# Design review: a nanobody against a putative inner membrane protein

The target is a putative inner membrane protein from Pseudomonadota, or possibly one domain of it.

Target sequence: MTPRTTALAFLGHLAEGAPDRAAALLAPDAVMTFPGGATFRDLAELAAWSAPRYARIAKRIERAEESAGAVYVSGTLEGAWPDGTPFSGIRFIDRFEVADGLILRQEVWNDMAEHRP

Starting nanobody, numbered sequentially along the chain: QVQLVESGGGLVQAGGSLRLSCAASGRNFSDYDMGWFRQAPGKEREFVAAIRFIDGSTYYADSVKGRFTISRDNAKNTVYLQMNSLKPEDTAVYYCAAFYVGYGSYRRASWANYWGQGTQVTVSS

Computed backbone of the complex, before any changes:
């Protein structure tokens, strides 16, 4: 698998509710950094951190590119806030570092803070 | 960027079979989930079938389960839809679509990254 394919597969496994398959693509020391600098080494911790932030969320991927040894995946978020109010069109970008078919690092940026009710 | 061209449509009697092909050109074909959608006159484009690039898992609309089979050949950059036991209700323009991964992305026509031009399937009673 290419670095680009690895990053897309990771996001795809999470999106389809297969976290064990997603975890298999993480390097043992992988680090995932989310907006505000929240940092995780464990998908279960990430899920717990995310749970109160929205009721549903999905990434509509518009671009996936490899540049300068990193993979950049970008597009928009859609879903619902915890009170059920829908949102869409919130921009995101994920940066992945991948080596030997395993994710070493994921960094996530998005505009959610600008759109919170 | 990916370009998609469907073929294999036509006129067939109820109970018959057709095999649709979708030839992909461009870079990174193996990076996409692939799907088939269809649109009957006056209706919205609806999901028919999808196949994932990573593990080849297949998904079908309930109306076609057991009758249609999606497959892909990455060496030929081609996706197929084998349609058996065709019914007049299957009459539609069939579209091939390519998706980057996302939660249920291949089920949502609005999330498709690339579309083919479509191929007409007409099932006479």
């Amino acid at each position: 698998m290419t670095p680009r394919t690895t990053a897309l597969a990771f996001l795809g496994h999470l999106a389809e509710g297969a976290p064990d398959r997603a975890a298999a693509l993480l390097a043992p020391d992988a680090v995932m950094t989310f907006p505000g600098g929240a940092t995780f080494r464990d998908l279960a911790e990430l899920a717990a951190w995310s749970a109160p932030r929205y009721a549903r969320i999905a990434k509509r991927i518009e671009r996936a590119e490899e540049s300068a040894g990193a993979v950049y995946v970008s597009g928009t978020l859609e879903g619902a806030w915890p009170d059920g109010t829908p949102f869409s069109g919130i921009r995101f970008i994920d940066r992945f570092e991948v080596a030997d078919g395993l994710i070493l690092r994921q960094e996530v940026w998005n505009d959610m803070a600008e759109h919170r009710p | 960027q990916v370009q998609l061209v469907e073929s294999g449509g036509g006129l067939v009697q109820a109970g018959g079979s057709l095999r649709l092909s979708c030839a992909a050109s461009g870079r990174n074909f193996s990076d996409y989930d692939m799907g088939w959608f269809r649109q009957a006159p006056g209706k919205e484009r609806e999901f028919v079938a999808a196949i994932r690039f990573i593990d080849g898992s297949t998904y079908y609309a309930d109306s076609v389960k057991g009758r249609f089979t999606i497959s892909r050949d990455n060496a030929k950059n081609t996706v197929y839809l084998q349609m058996n036991s065709l019914k007049p209700e299957d009459t539609a323009v069939y579209y091939c679509a390519a998706f980057y991964v996302g939660y249920g992305s291949y089920r949502r026509a609005s999330w498709a990254n690339y579309w083919g031009q479509g191929t007409q399937v007409t099932v006479s009673s």

All structures and binding outcomes here are computed predictions, and none has been measured.

## Y100→V and G102→R

In the binder's CDR3, Y100 rests against target I61, E62 and A64, while G102 grazes target A15. The variant comes out behind the starting design in the prediction, so the start remains the parent sequence, the best design so far. No reliable pose emerges. Valine may cover too little of the target strand, or arginine may lack room.

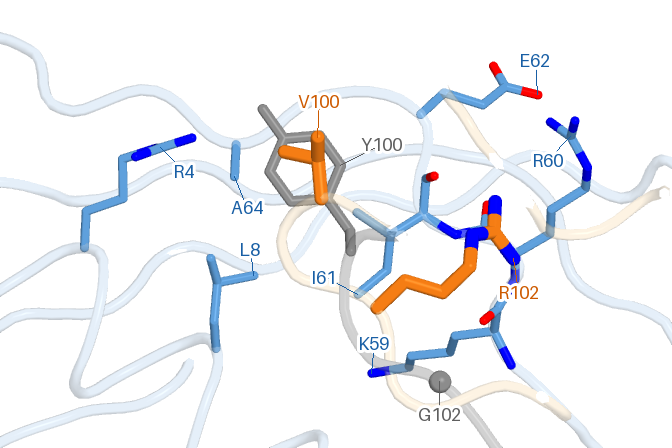
G102→R and Y100→V on the earlier pose, with old side chains gray, new ones orange and target residues, including L8, I61 and E62, blue. Here and below, any dashes link polar atoms that lie close in one sampled model; some don't hold up in repeat predictions, and the text doesn't count them.

## Y103→R and R108→Y

Also in CDR3, Y103 brushes target A15, and R108 forms a salt bridge with target E78. This variant is expected to be a weaker binder. Its placement is uncertain, but losing the charge pair is a plausible cost.

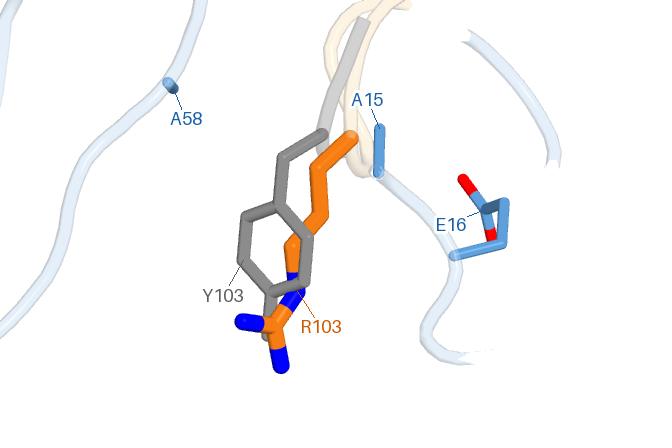
Y103→R beside target A15, E16 and A58.

## R52→S and Y100→L

R52 in CDR2 sits near the like-charged target R21, and binder Y100 lies along the target strand. The prediction puts the variant about level with the parent sequence, which stays. S52 has no stable contact, and L100 meets target I61, E62 and R63. Binder D31 loses its hydrogen bond to target T5, and binder I54 leaves target M1, perhaps offsetting any relief from repulsion.

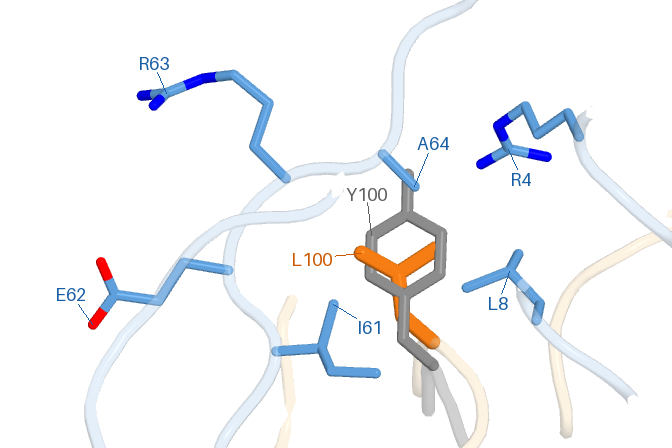
Y100→L with target I61, E62, R63 and A64.

## F53→T and V101→D

F53 in CDR2 leans on target T5, and V101 in CDR3 on target L8. In the prediction, the pair comes out behind. There is no dependable pose, though polar replacements probably suit the hydrophobic surface around target L8 poorly.

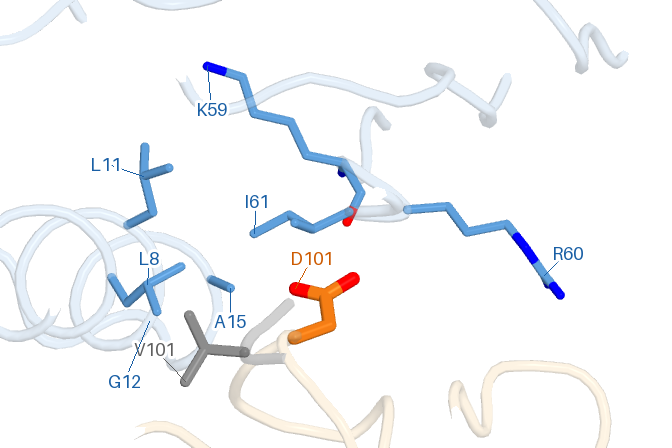
V101→D near target L8, L11 and G12.

## D31→Y and Y106→S

D31 in CDR1 makes a salt bridge with target R4 and a hydrogen bond to target T5. Y106 in CDR3 hydrogen-bonds to target E16. A weaker binder is expected, and its position is unresolved. Tyrosine cannot replace aspartate's charge and serine may fall short of its partner, so either edit could be responsible.

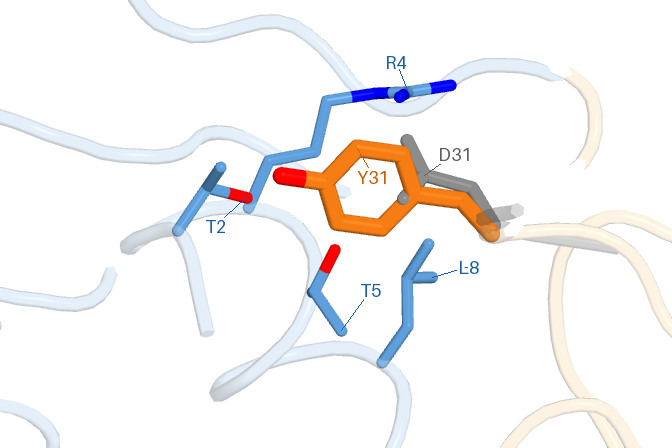
D31→Y on the earlier pose, near target R4, T5 and L8.

## D31→G and G102→L

Binder D31 holds target R4 and T5, while binder G102 only skims target A15. The variant comes out behind in the prediction, without a settled pose. The missing salt bridge and crowding by leucine are both possible causes.

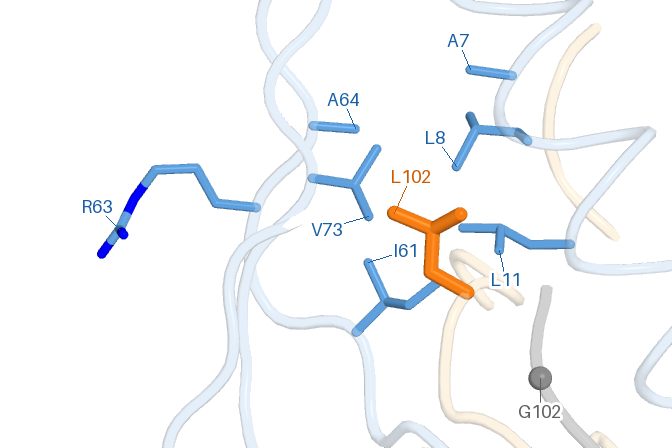
G102→L on the earlier pose, among target L8, L11 and I61.

## Y100→L and Y103→N

These CDR3 tyrosines face different parts of the target: Y100 covers the strand at I61, E62 and A64, and Y103 just reaches the helix at A15. The variant comes out ahead in the prediction and becomes the parent sequence.

L100 sits against target I61 and R63, N103 lightly touches target K59, R60 and I61, and binder R52 no longer lies close to target R21. The small, polar asparagine may suit the strand edge. Y100→L brings no gain alongside R52→S, which hints at Y103→N, but neither edit is isolated.

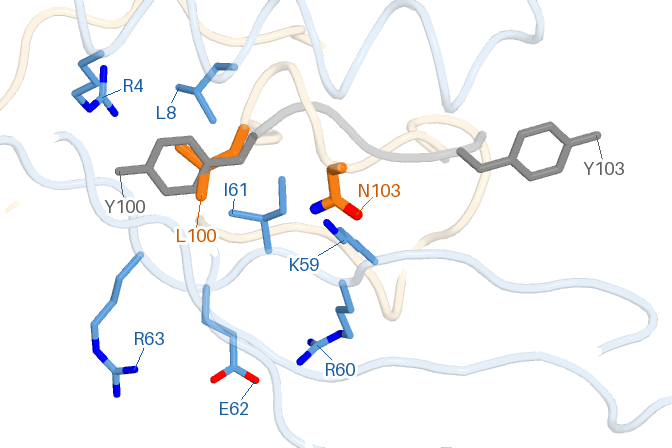
Y100→L and Y103→N along target K59 to R63.

## D55→G and V101→G

D55 in CDR2 pairs with target R21 in a salt bridge, and binder V101 contacts target L8. The result is expected to be a stronger binder, and both edits carry forward. G55 has no lasting contact, and G101 grazes target L8 and I61. The gains appear in CDR1, where N28 settles against target R4 and D31 against target T5 and L8. Removing side chains may let the binder sit closer to the helix.

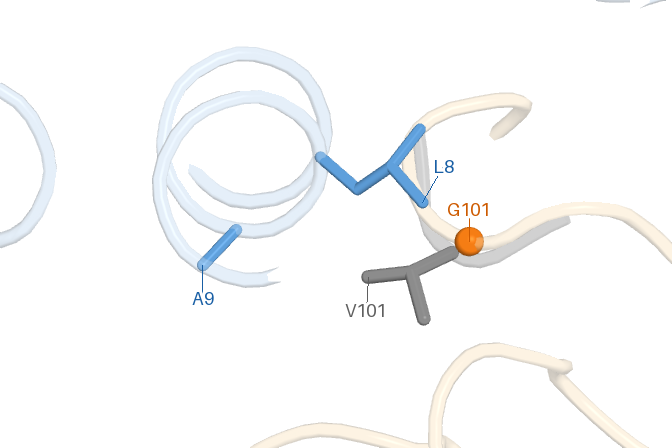
V101→G beside target L8 and A9.

## G102→Q and W111→Y

Binder G102 now brushes both the target's helix and its strand. W111 in CDR3 spans target A58, K59, R60 and E78, hydrogen-bonding to the last. This variant comes out far behind in the prediction. Q102 presses on target L11 and G12, while Y111 keeps the hydrogen bond but gives up target A58 and K59. Binder R108 also loses its salt bridge. Reduced ring coverage, a displaced loop or both may explain the drop.

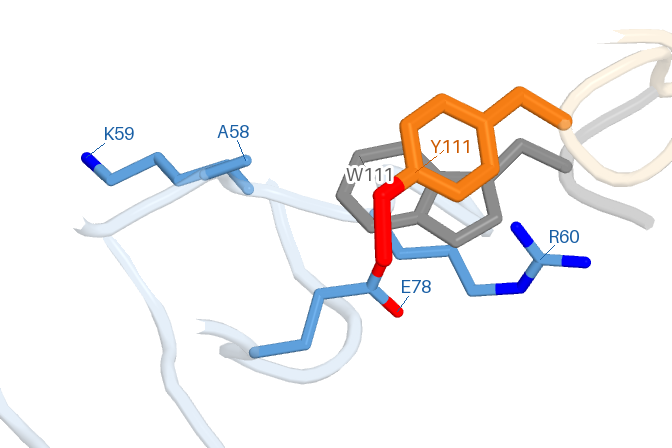
W111→Y with target A58, K59, R60 and E78.

## R52→N and G55→D

In the current parent sequence, R52 forms a salt bridge with target E16, and G55 has no regular partner. The edits are expected to give a weaker binder. D55 regains target R21 and CDR3 adds hydrogen bonds, but N52 disengages, CDR1 loses packing, and binder R27 approaches the like-charged target R4. Those costs seem to outweigh the gains.

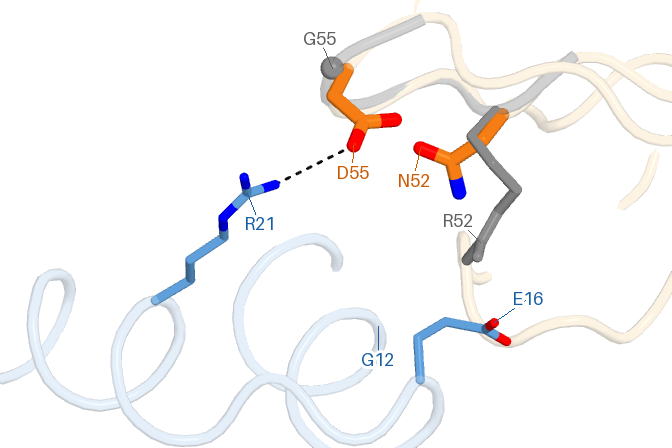
R52→N and G55→D near target G12, E16 and R21.

## F53→L and N103→R

Binder F53 now covers target L8 and A9, and binder N103 hydrogen-bonds to the backbone of target I61. The prediction places the variant far behind, with no trustworthy pose. Arginine may be too long for that backbone bond, and leucine may cover the helix less well.

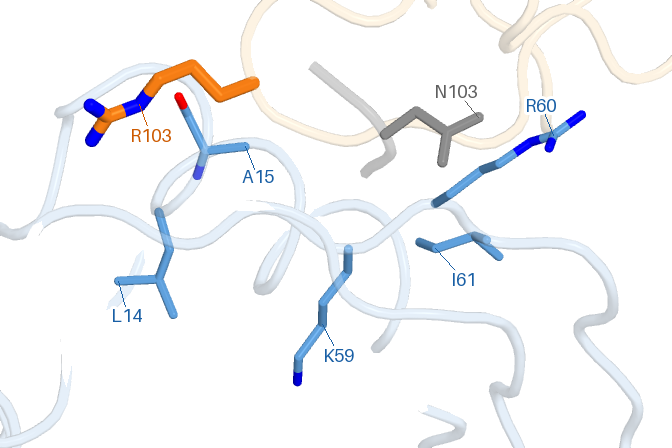
N103→R on the earlier pose, near target K59, R60 and I61.

## G101→V and N103→Y

Both edits restore starting residues, replacing G101, which skims target L8 and I61, and N103, which bonds to the target backbone. A much weaker binder is expected. V101 meets target L8 again, Y103 only grazes target A15 and A58, and binder W111 loses target A58. The loop appears to fit better with less bulk at one or both positions.

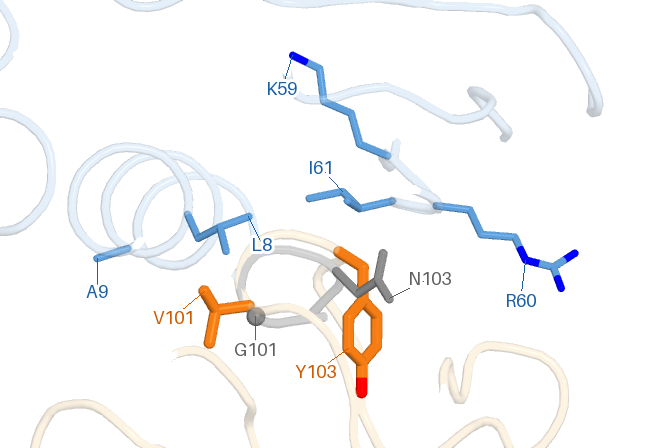
G101→V and N103→Y with target L8, K59 and I61.

## N28→Y and A112→D

N28 in CDR1 lies against target R4, and A112 in CDR3 has a glancing contact with target R60. Together the edits come out far behind in the prediction. Y28 keeps its partner, and D112 reaches target R60 but also nears the acidic target E62. Binder N113 loses its bond to the target backbone, and binder D31 and W111 lose some packing. Repulsion may be unsettling CDR3.

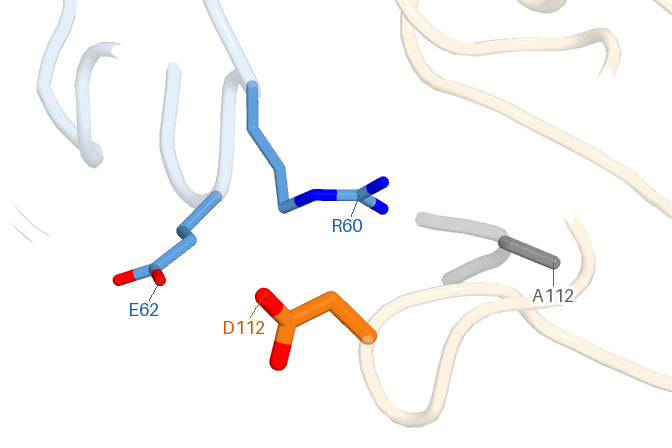
A112→D near target R60 and E62, with the old binder laid onto the new pose.

## D31→R and G101→E

Binder D31 engages target R4, T5 and L8, while binder G101 brushes target L8 and I61. This variant is expected to be a far weaker binder and cannot be placed reliably. Arginine would face a like charge, and glutamate would bring charge to a hydrophobic patch; either could hurt.

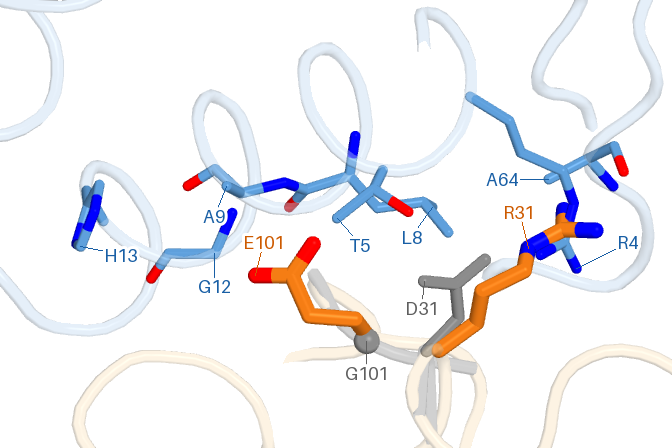
D31→R and G101→E on the earlier pose, near target R4, T5 and L8.

## R52→S and W111→Y

Binder R52 pairs with target E16, and binder W111 covers target A58 to R60 and E78. In the prediction, the variant falls far behind. S52 finds no steady partner, and Y111 again misses target A58 and K59. Both variants with this tyrosine drop sharply, suggesting that the larger ring matters, although each has a second edit.

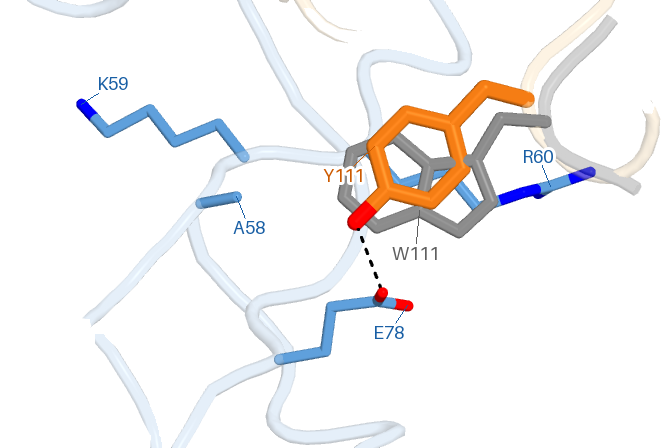
W111→Y beside target A58, K59, R60 and E78.

## N28→W and L100→D

Binder N28 touches target R4, and binder L100 lies across target I61, E62 and R63. The expectation is a weaker binder. W28 stays on target R4, and D100 forms a salt bridge with it, while binder D31 loses its packing there. Along the target strand, D100 retains only I61, so the new charge pair may not repay the lost coverage.

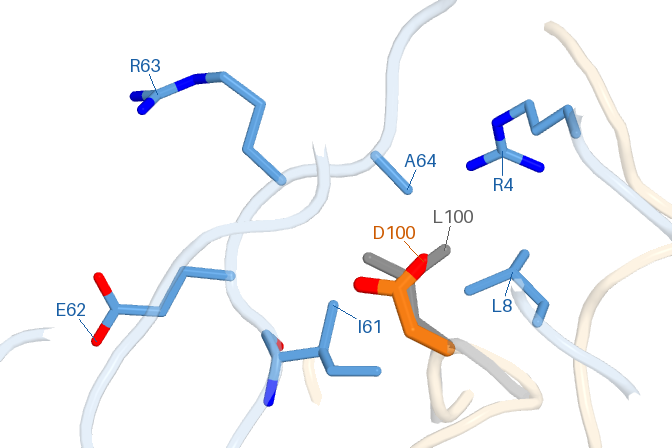
L100→D with target R4 and I61 to A64.

## N28→G and S110→T

Binder N28 rests on target R4, and S110 in CDR3 hydrogen-bonds through its backbone to target R60. The variant comes out ahead in the prediction and becomes the parent sequence. G28 only grazes its partner, and T110 keeps the same bond. The contacts do not explain the gain.

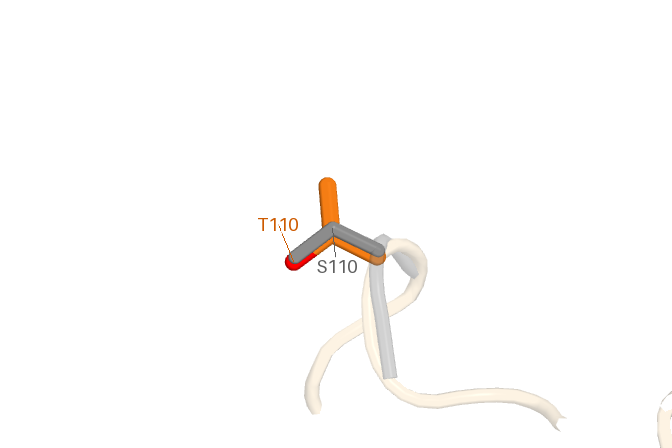
S110→T, with no target residue near enough to draw.

## G102→S and N113→F

In CDR3, G102 lightly contacts target L8, L11, G12, A15 and I61, and N113 hydrogen-bonds to the backbone of target I61. This variant is expected to be a much weaker binder, and no clear pose emerges. Phenylalanine's side chain cannot make that bond, and even serine may crowd the glycine's site.

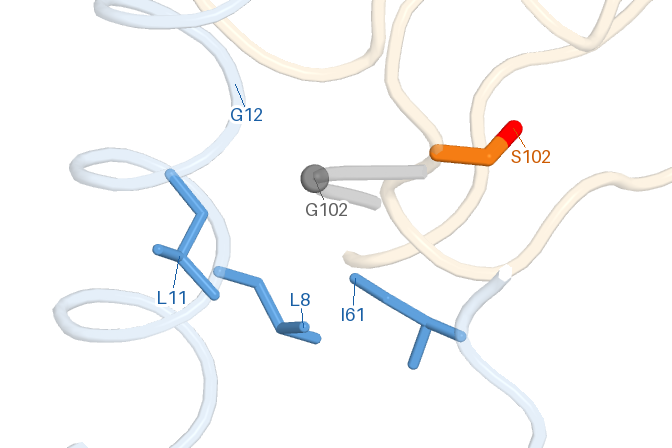
G102→S among target L8, L11, G12 and I61.

## N28→G, D55→G, Y100→L, V101→G, Y103→N and S110→T together

The best design carries these edits and comes out far ahead of the start in the prediction, with a confidently modelled interface.

Final sequence: QVQLVESGGGLVQAGGSLRLSCAASGRGFSDYDMGWFRQAPGKEREFVAAIRFIGGSTYYADSVKGRFTISRDNAKNTVYLQMNSLKPEDTAVYYCAAFLGGNGSYRRATWANYWGQGTQVTVSS

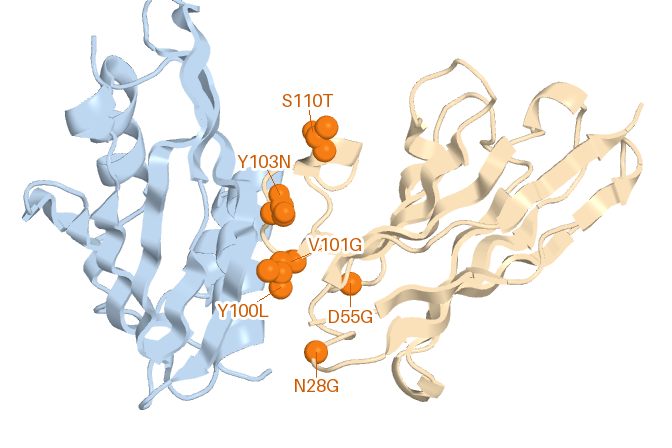
The final complex, with the target pale blue, the binder pale orange and side chains that differ from the start as orange spheres.

The predictions favor a binder that grips both the target's first helix and the neighboring strand, although paired edits leave each individual preference an inference. On the helix, they favor acidic D31 against target R4 and T5, hydrophobic F53 and I54 over the target's L8 and A9 patch, and basic R52 with hydrogen-bonding Y106 at target E16.

Along the strand, binder L100 supplies nonpolar cover for target I61, R63 and A64. Binder G104, T110 and N113 make hydrogen bonds, each involving backbone atoms, with target K59, R60 and I61 respectively. The broad ring of binder W111 covers target A58 to R60, and basic R108 on the binder pairs with target E78.

The predictions also favor a compact stretch in CDR3, with glycines at 101 and 102 and asparagine at 103. They argue against bulk or charge there, against acids at binder positions 100 and 112, and against trading established contacts for a new salt bridge.